Interviewer: The target is structural protein P5 from Gammaproteobacteria, possibly just one domain of it, and the binder is a 93-residue minibinder.

Target sequence: MLALTYGARKYWPRGLRNNNPGNIRHNPANNWYGMTGQDRDGFVIFGDPADGIDAIGEIIDSYQRRGIWMLRNVIETWAPGNGKDQNGKAYTNSTEAYLSHVMQLTGWQAAHVPQRTEGDYVGLVKAIITHENGRNPYSDEFIAASLARPT

Starting binder: MGFDIENLIEQKLADDLEDAALLIYFRLEDAEENGDEENVDYEKLYKLAKRILKEIEEMLKEEEDEEDKEELRELIEFIKDIIKYIEKVLEQQ

Predicted starting complex, target first:
């Protein structure tokens, strides 16, 4: 068993500590319900994990209003490539790993269109949380309740 | 096939060294709990952990705030514990 010198707080990645399991960056144009601040690197801090989970659902809803429906396109928009290749094209290898991981966790194909009213958002949000933090500490029931909250 | 945590760790090196260290810890913890040690690329995790340590030590040299220094020292101890664990595993292979 691994021996750790860190306290229990430091066993949690940034997103889980901030109640921001999607690692949503602060943008002054946004007004997130339940946001209490931002950390020194510009990530949102929520007062309650349900608010951070709900924010993920709201971003995905926004994508769907913009015509971004298929899982592949959702993930490409959520986690675009981190740079450009030597020809100036967007770097997409980390995005493909993200998509591949989400497909593995959900069991979906890249062309699947997640539906909030069919309960797909729970599976998608779980996969995003797991990819972003290496862990998902939230039950299916808590995620579903968080996503169902009135805005 | 499937998830490759080593690629995620490399992404985190640019953005958040503490999260990168935690991802190494999670991979090691999961392998130990699930009996999955033969599928772990311990050499790659070792190199990543050593890179994290080097980066944190350089940050400590430039840091002036005593609270921030203490956080960096704690992170150094954490990554050193990970490195020691991996070294022990590699010696037993």
């Amino acid at each position: 068993m691994l021996a750790l010198t860190y306290g229990a707080r430091k066993y949690w990645p940034r997103g889980l500590r901030n109640n921001n399991p999607g690692n949503i960056r602060h943008n002054p144009a946004n007004n997130w319900y339940g946001m209490t601040g931002q950390d020194r690197d510009g990530f949102v801090i929520f007062g309650d994990p349900a608010d951070g989970i709900d924010a993920i659902g709201e971003i995905i809803d926004s994508y769907q209003r913009r015509g971004i429906w298929m899982l592949r396109n959702v993930i490409e928009t959520w986690a675009p490539g981190n740079g450009k290749d030597q020809n100036g094209k967007a770097y997409t290898n980390s995005t493909e790993a993200y998509l591949s991981h989400v497909m593995q966790l959900t069991g979906w194909q890249a062309a699947h269109v997640p539906q909030r009213t069919e309960g797909d958002y729970v599976g998608l949000v779980k996969a995003i949380i797991t990819h972003e933090n290496g862990r998902n500490p939230y039950s299916d029931e808590f995620i579903a309740a968080s996503l169902a909250r009135p805005t | 096939m499937g998830f490759d945590i080593e690629n995620l760790i490399e992404q985190k090196l640019a953005d958040d060294l503490e999260d990168a260290a935690l991802l190494i810890y999670f991979r090691l913890e999961d392998a130990e709990e699930n009996g999955d040690e033969e599928n772990v690329d311990y050499e790659k995790l070792y190199k990543l952990a050593k890179r994290i340590l080097k980066e944190i030590e350089e940050m400590l040299k430039e840091e002036e705030d005593e609270e921030d220094k203490e956080e960096l020292r704690e992170l150094i101890e954490f990554i050193k514990d990970i490195i020691k664990y991996i070294e022990k595993v590699l010696e037993q292979q």

What is the site like?

Designer: It spans the target's N-terminal stretch and helices and loops around His101 and His131, mixing nonpolar side chains with lysine and arginines. Structures and binding effects here are all computed, reflecting a prediction model's judgment of the interface rather than any measurement.

Interviewer: The first trial pairs p.Asp16Asn, in a binder loop, with p.Glu18His in helix 2. What happens?

Designer: Predicted affinity falls. Asp16 and Glu18 originally form salt bridges with the target's Arg14 and Arg17. Removing both negative charges may cost that attraction, but the variant has no reliable placement, so its contacts are unknown.

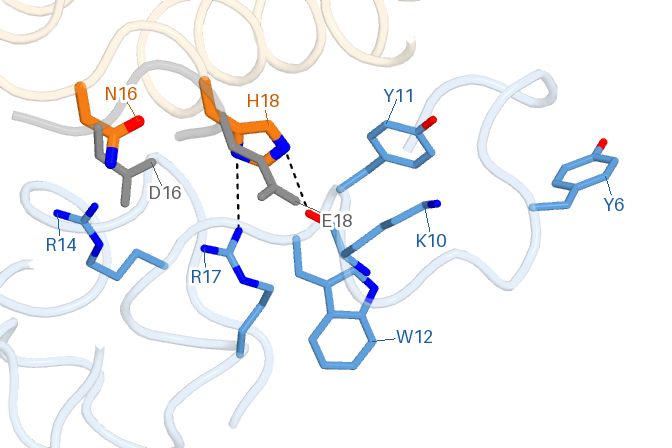
Binder substitutions p.Asp16Asn and p.Glu18His near target Arg14 and Arg17, with old side chains gray, new ones orange and target residues blue. These views use one predicted model apiece and draw its polar contacts as dashes; the description keeps to bonds found in a majority of the models.

Interviewer: What about p.Glu29Leu with p.Leu75Gly?

Designer: A predicted loss, with an uncertain binding position. Leucine cannot keep Glu29's salt bridge to target Arg135. Leu75 only grazes target Tyr6, but glycine there could loosen helix 4.

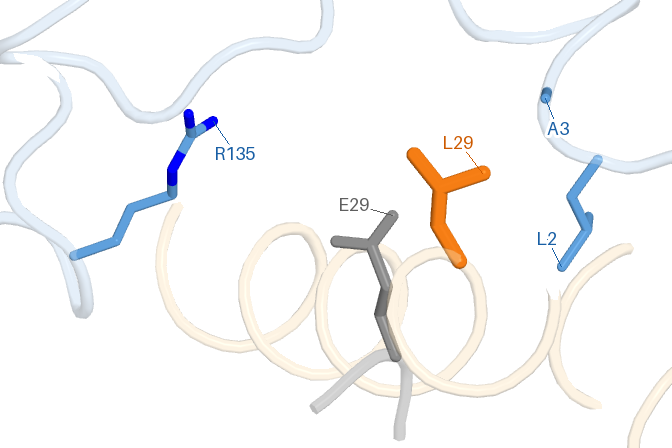
Binder p.Glu29Leu with target Leu2 and Arg135.

Interviewer: And p.Leu22Ile plus p.Leu23Asn, neighbors in helix 2?

Designer: They are expected to hurt. Leu22 nestles against the target's Tyr11, Trp12 and Pro13, while Leu23 skims its Asn133 and Gly134. Isoleucine branches nearer the backbone and may fit poorly, though no dependable complex emerges to show it.

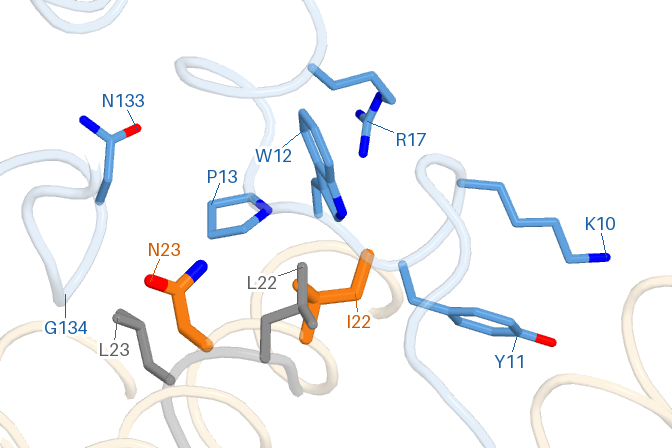
Binder p.Leu22Ile and p.Leu23Asn near target Tyr11, Trp12, Pro13 and Asn133.

Interviewer: How do p.Tyr25Gln and p.Glu29Asp fare?

Designer: The predicted effect is negative, and the docking is unresolved. Glutamine replaces a ring lying against target Leu2 and Leu4. Aspartate keeps the charge but is shorter, so it may struggle to reach target Arg135.

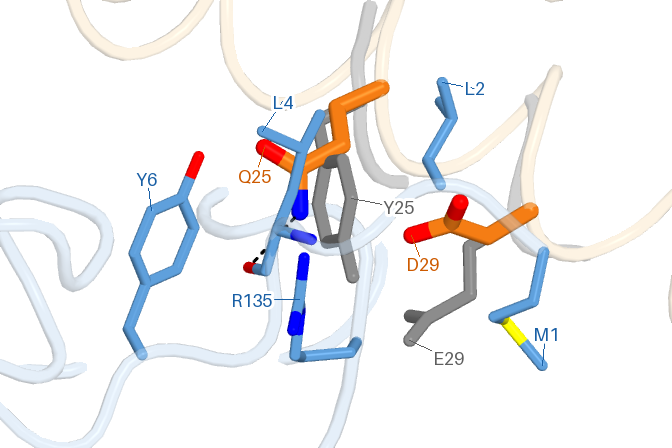
Binder p.Tyr25Gln and p.Glu29Asp beside target Leu2, Leu4 and Arg135.

Interviewer: Next is p.Leu22Tyr with p.Leu28Ile.

Designer: That is a predicted loss. Tyrosine may be too bulky for Leu22's place against target Tyr11, Trp12 and Pro13, and isoleucine reshapes a side chain touching target Leu2. Without a trustworthy arrangement, both ideas remain inferences.

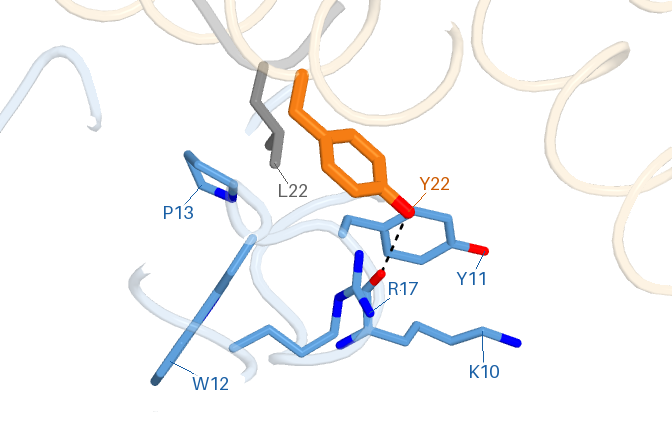
Binder p.Leu22Tyr with target Tyr11, Trp12 and Pro13.

Interviewer: What comes of p.Gln11Arg in helix 1 and p.Phe78Leu in helix 4?

Designer: Predicted affinity drops, and the binder's position is unclear. Gln11 originally rests against target Ser94, and Phe78 against target Leu4 and Tyr6. Arginine adds positive charge near an already basic site, while leucine offers less surface than a ring. Either could matter.

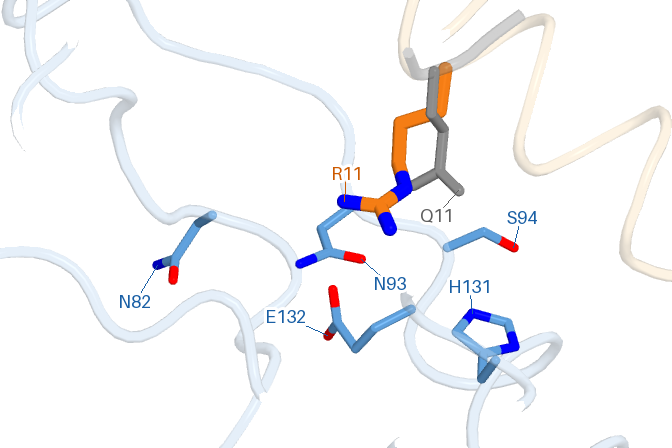
Binder p.Gln11Arg near target Asn93, Ser94 and Glu132.

Interviewer: Suppose p.Asp16Thr accompanies p.Leu22Tyr?

Designer: The pair is expected to hurt. Threonine cannot form the salt bridge to target Arg14, and tyrosine again may crowd the patch around target Trp12. No convincing complex is available to separate those effects.

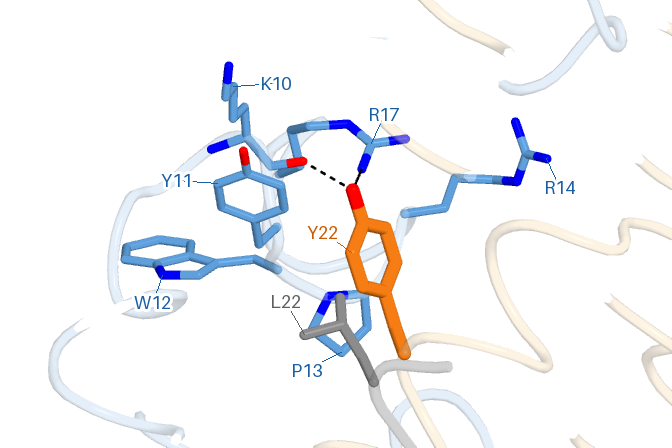
Binder p.Leu22Tyr among target Tyr11, Trp12, Pro13 and Arg14.

Interviewer: And p.Phe26Tyr with p.Glu29Arg, both in helix 2?

Designer: The predicted effect is negative, with no settled geometry. Phe26 lies against target Pro13, Gly134 and Arg135, where an added hydroxyl may not fit. Arginine at binder position 29 would face Arg135 with a like charge, plausibly turning attraction into repulsion.

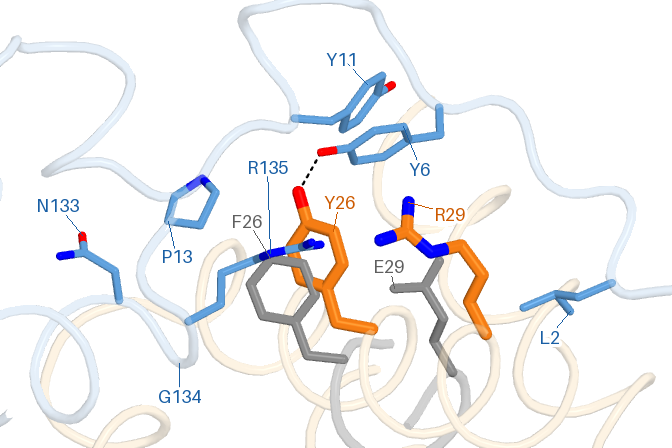
Binder p.Phe26Tyr and p.Glu29Arg near target Pro13, Gly134 and Arg135.

Interviewer: What do p.Leu28Pro and p.Glu71Ser do?

Designer: They bring a predicted loss and leave the placement in doubt. Leu28 touches target Leu2, and proline, lacking a backbone NH, could distort helix 2. In helix 4, serine removes a charge that only brushes target Lys10.

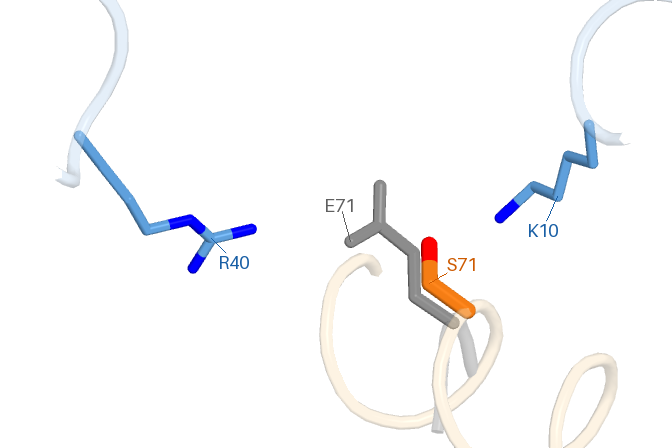
Binder p.Glu71Ser, laid onto the earlier design's pose, with target Lys10 and Arg40.

Interviewer: At the binder's N-terminus, how about p.Gly2Ala and p.Phe3His?

Designer: Predicted affinity falls. Gly2 has no lasting target contact, whereas Phe3 leans on target His101. A smaller, more polar ring may serve less well there, but the variant cannot be positioned with confidence.

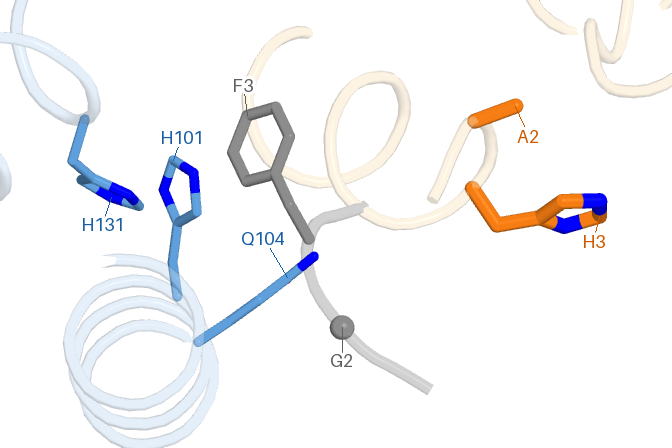
Binder p.Gly2Ala and p.Phe3His, laid onto the earlier design's pose, near target His101, Gln104 and His131.

Interviewer: Now p.Glu18His appears with p.Glu74Asp. What is the result?

Designer: A predicted gain, and this replaces the starting design as the running best. His18 trades the salt bridge with target Arg17 for a hydrogen bond and sets its ring against target Tyr11. In helix 4, Asp74 keeps the salt bridge to target Lys10 but gives up contact with Tyr6. Histidine's mix of polarity and flat surface may suit this spot, though neither substitution is isolated. The first trial's loss may therefore owe more to p.Asp16Asn.

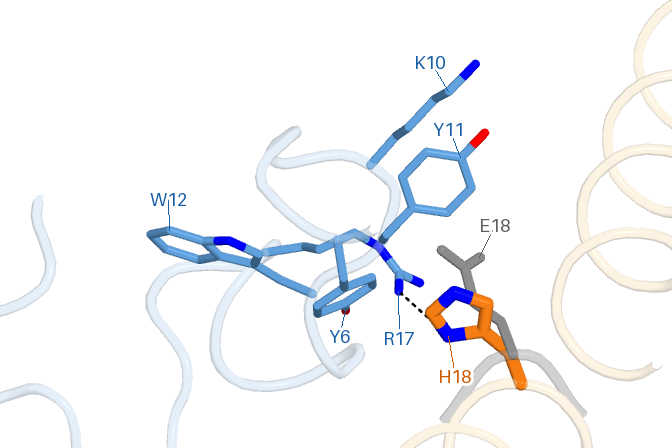
Binder p.Glu18His beside target Tyr11 and Arg17.

Interviewer: On that background, what about p.Phe3Tyr and p.Tyr25Ala?

Designer: Predicted affinity is about unchanged, so the running best stays. Tyr3 still meets target His101. Tyr25 touches target Leu2 and Tyr6 in this design, and Ala25 touches Leu4 instead. The large ring seems dispensable in this setting.

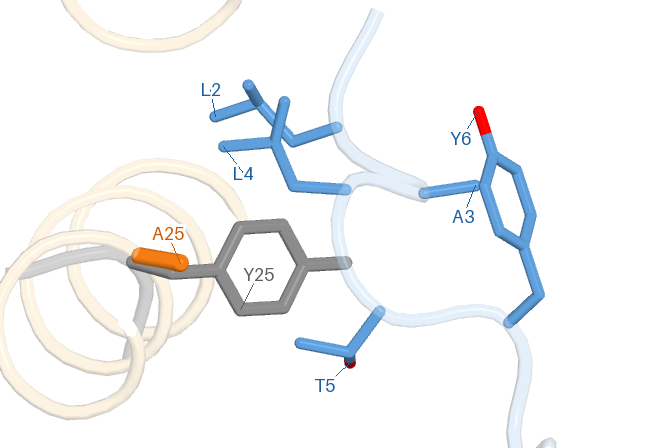
Binder p.Tyr25Ala near target Leu2, Leu4 and Tyr6.

Interviewer: How does p.Asp16Leu combine with p.Leu23Asn?

Designer: The predicted loss is large, and no credible complex remains. Leucine puts a nonpolar group where Asp16 pairs with target Arg14. Asparagine alters only a glancing contact with target Asn133 and Gly134, but might also unsettle the binder's fold.

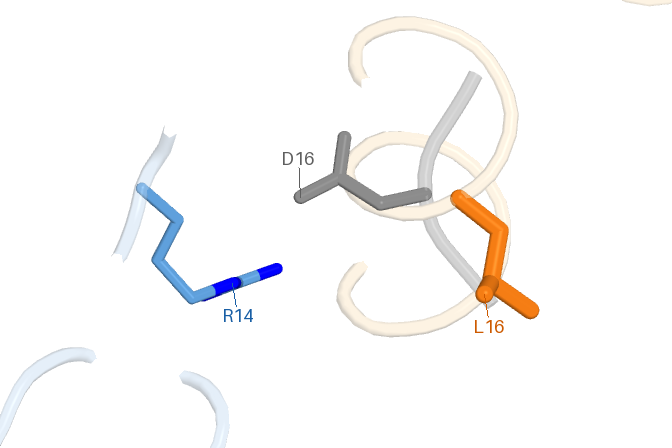
Binder p.Asp16Leu, laid onto the earlier design's pose, with target Arg14.

Interviewer: In helix 1, what follows from p.Leu8His and p.Ala14Lys?

Designer: Predicted affinity rises sharply, and both enter the running best. Like leucine, His8 sits against target His131, but it also hydrogen-bonds to that residue's backbone. Ala14 just grazes target Lys84, and Lys14 has no persistent partner. Elsewhere, binder Phe3 gains contact with His131, while binder Gln11 leaves target Ser94 and binder Tyr85 leaves target Leu2. Firmer anchoring around His131 is a plausible explanation, though Lys14 may contribute.

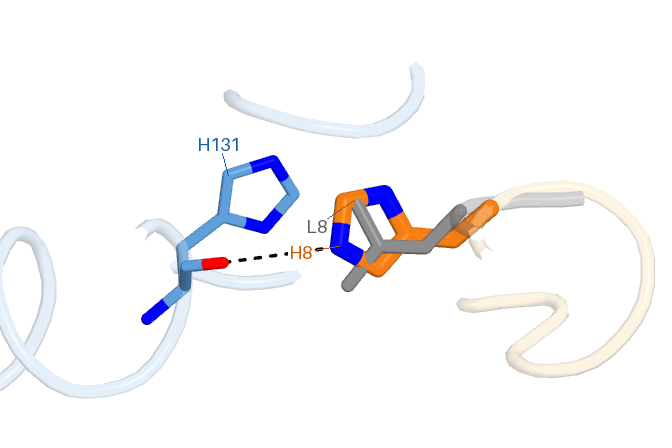
Binder p.Leu8His beside target His131.

Interviewer: What about p.Gly2Pro together with p.Phe78Tyr?

Designer: They are expected to help, and both carry forward. Phe78 by now only skims target Leu4, whereas Tyr78 rests against target Tyr11, suggesting useful aromatic packing. Pro2, like the glycine, merely brushes target Ser100. It might stiffen the binder's N-terminal loop, so the credit cannot be divided.

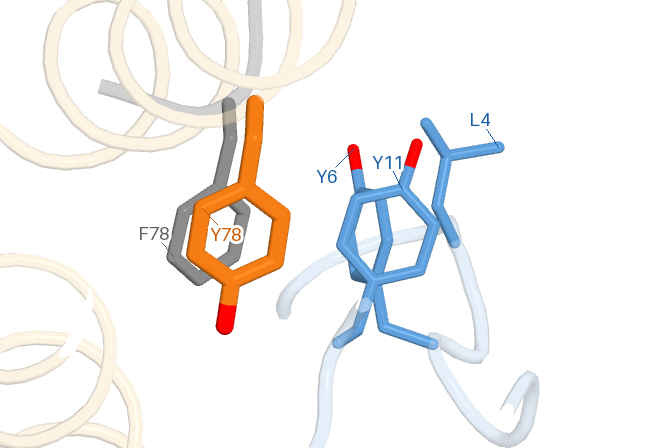
Binder p.Phe78Tyr with target Leu4, Tyr6 and Tyr11.

Interviewer: And p.Met1Glu with p.Asp81Ala?

Designer: The predicted effect is roughly neutral, and neither is kept. Binder residue 1 still hydrogen-bonds to target Ser100 through its backbone, which may explain why a different side chain is tolerated. Ala81 sheds faint contacts with target Leu2 and Leu4. Binder Phe3 loses its own backbone hydrogen bond to Ser100, with no evident net cost.

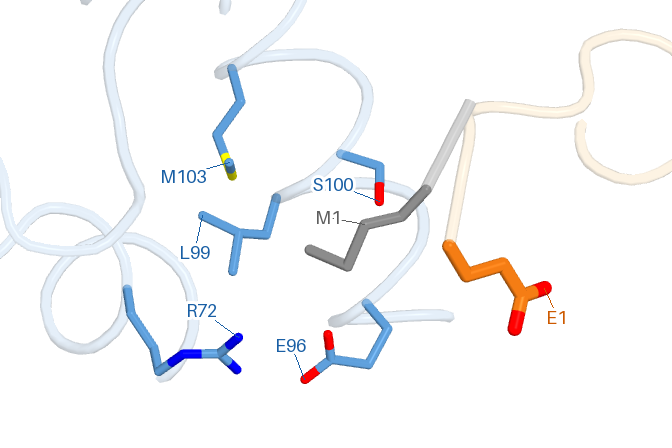
Binder p.Met1Glu near target Glu96, Leu99 and Ser100.

Interviewer: What happens with p.Asp16Asn and p.Tyr78Leu?

Designer: A predicted loss, so the running best stands. Asn16 retains only a slight touch of target Arg14, and binder His18 loses its hydrogen bond to target Arg17. Leu78 contacts target Tyr6 and Tyr11, while binder Asp74 and Asp81 gain packing against target Lys10 and Leu4, respectively. Those additions apparently fail to offset the lost polar bonds, the lost ring, or both.

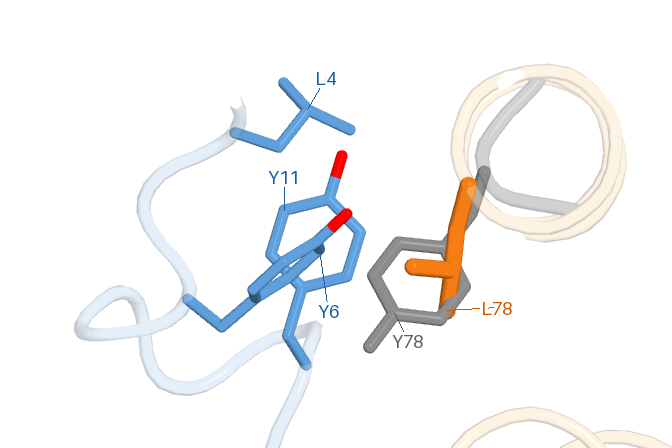
Binder p.Tyr78Leu with target Leu4, Tyr6 and Tyr11.

Interviewer: How do p.Phe3Tyr and p.Tyr25Ala fare on the current running best?

Designer: This time predicted affinity falls, and they are dropped. Phe3 now contacts target Ala97, His101 and His131, and its backbone hydrogen-bonds to Ser100. Tyr3 keeps only the histidine contacts. Ala25 gives up target Leu2 without finding another partner, and binder Leu22 loses target Trp12. A pair tolerated earlier may become costly once the surrounding fit changes.

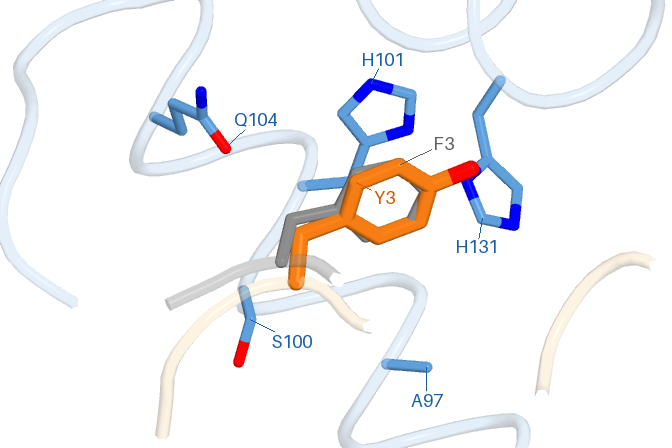
Binder p.Phe3Tyr near target Ala97, Ser100, His101 and His131.

Interviewer: Which design is best overall?

Designer: The one carrying p.Gly2Pro, p.Leu8His, p.Ala14Lys, p.Glu18His, p.Glu74Asp and p.Phe78Tyr. It shows a large predicted gain over the start and a confidently modelled interface.

Final binder: MPFDIENHIEQKLKDDLHDAALLIYFRLEDAEENGDEENVDYEKLYKLAKRILKEIEEMLKEEEDEEDKEELRDLIEYIKDIIKYIEKVLEQQ

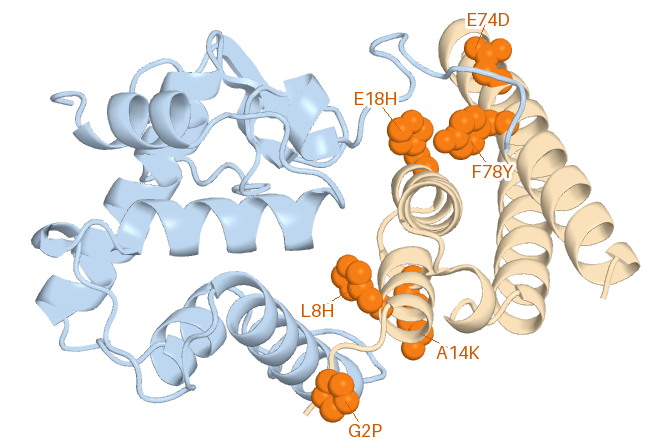
The whole final complex, with the target pale blue, the binder pale orange and side chains that differ from the start as orange spheres.

Interviewer: So what does this target want from a binder?

Designer: The predictions favor acids facing its basic residues: binder Asp16 with target Arg14, Glu29 and Asp30 with Arg135, Asp68 with Arg40, and Asp74 with Lys10. Binder Asp19 adds a hydrogen bond to Arg14's backbone.

They also favor close nonpolar packing: binder Leu22 against target Tyr11, Trp12 and Pro13, Phe26 against Pro13, Gly134 and Arg135, and Phe3 against Ala97, His101 and His131. Binder Tyr78 meets target Tyr11, and Tyr25 covers target Leu2, though its value seems to depend on context. Histidines at binder positions 8 and 18 combine packing with hydrogen bonding, the first at target His131 and the second around Lys10, Tyr11 and Arg17.

Since every substitution comes paired, individual preferences are inferred. Still, the predictions argue against neutralizing the binder's Asp16, shortening Glu29 or changing its charge, reshaping Leu22, replacing Phe3 in the final design, putting leucine at position 78, or introducing proline or glycine within its helices.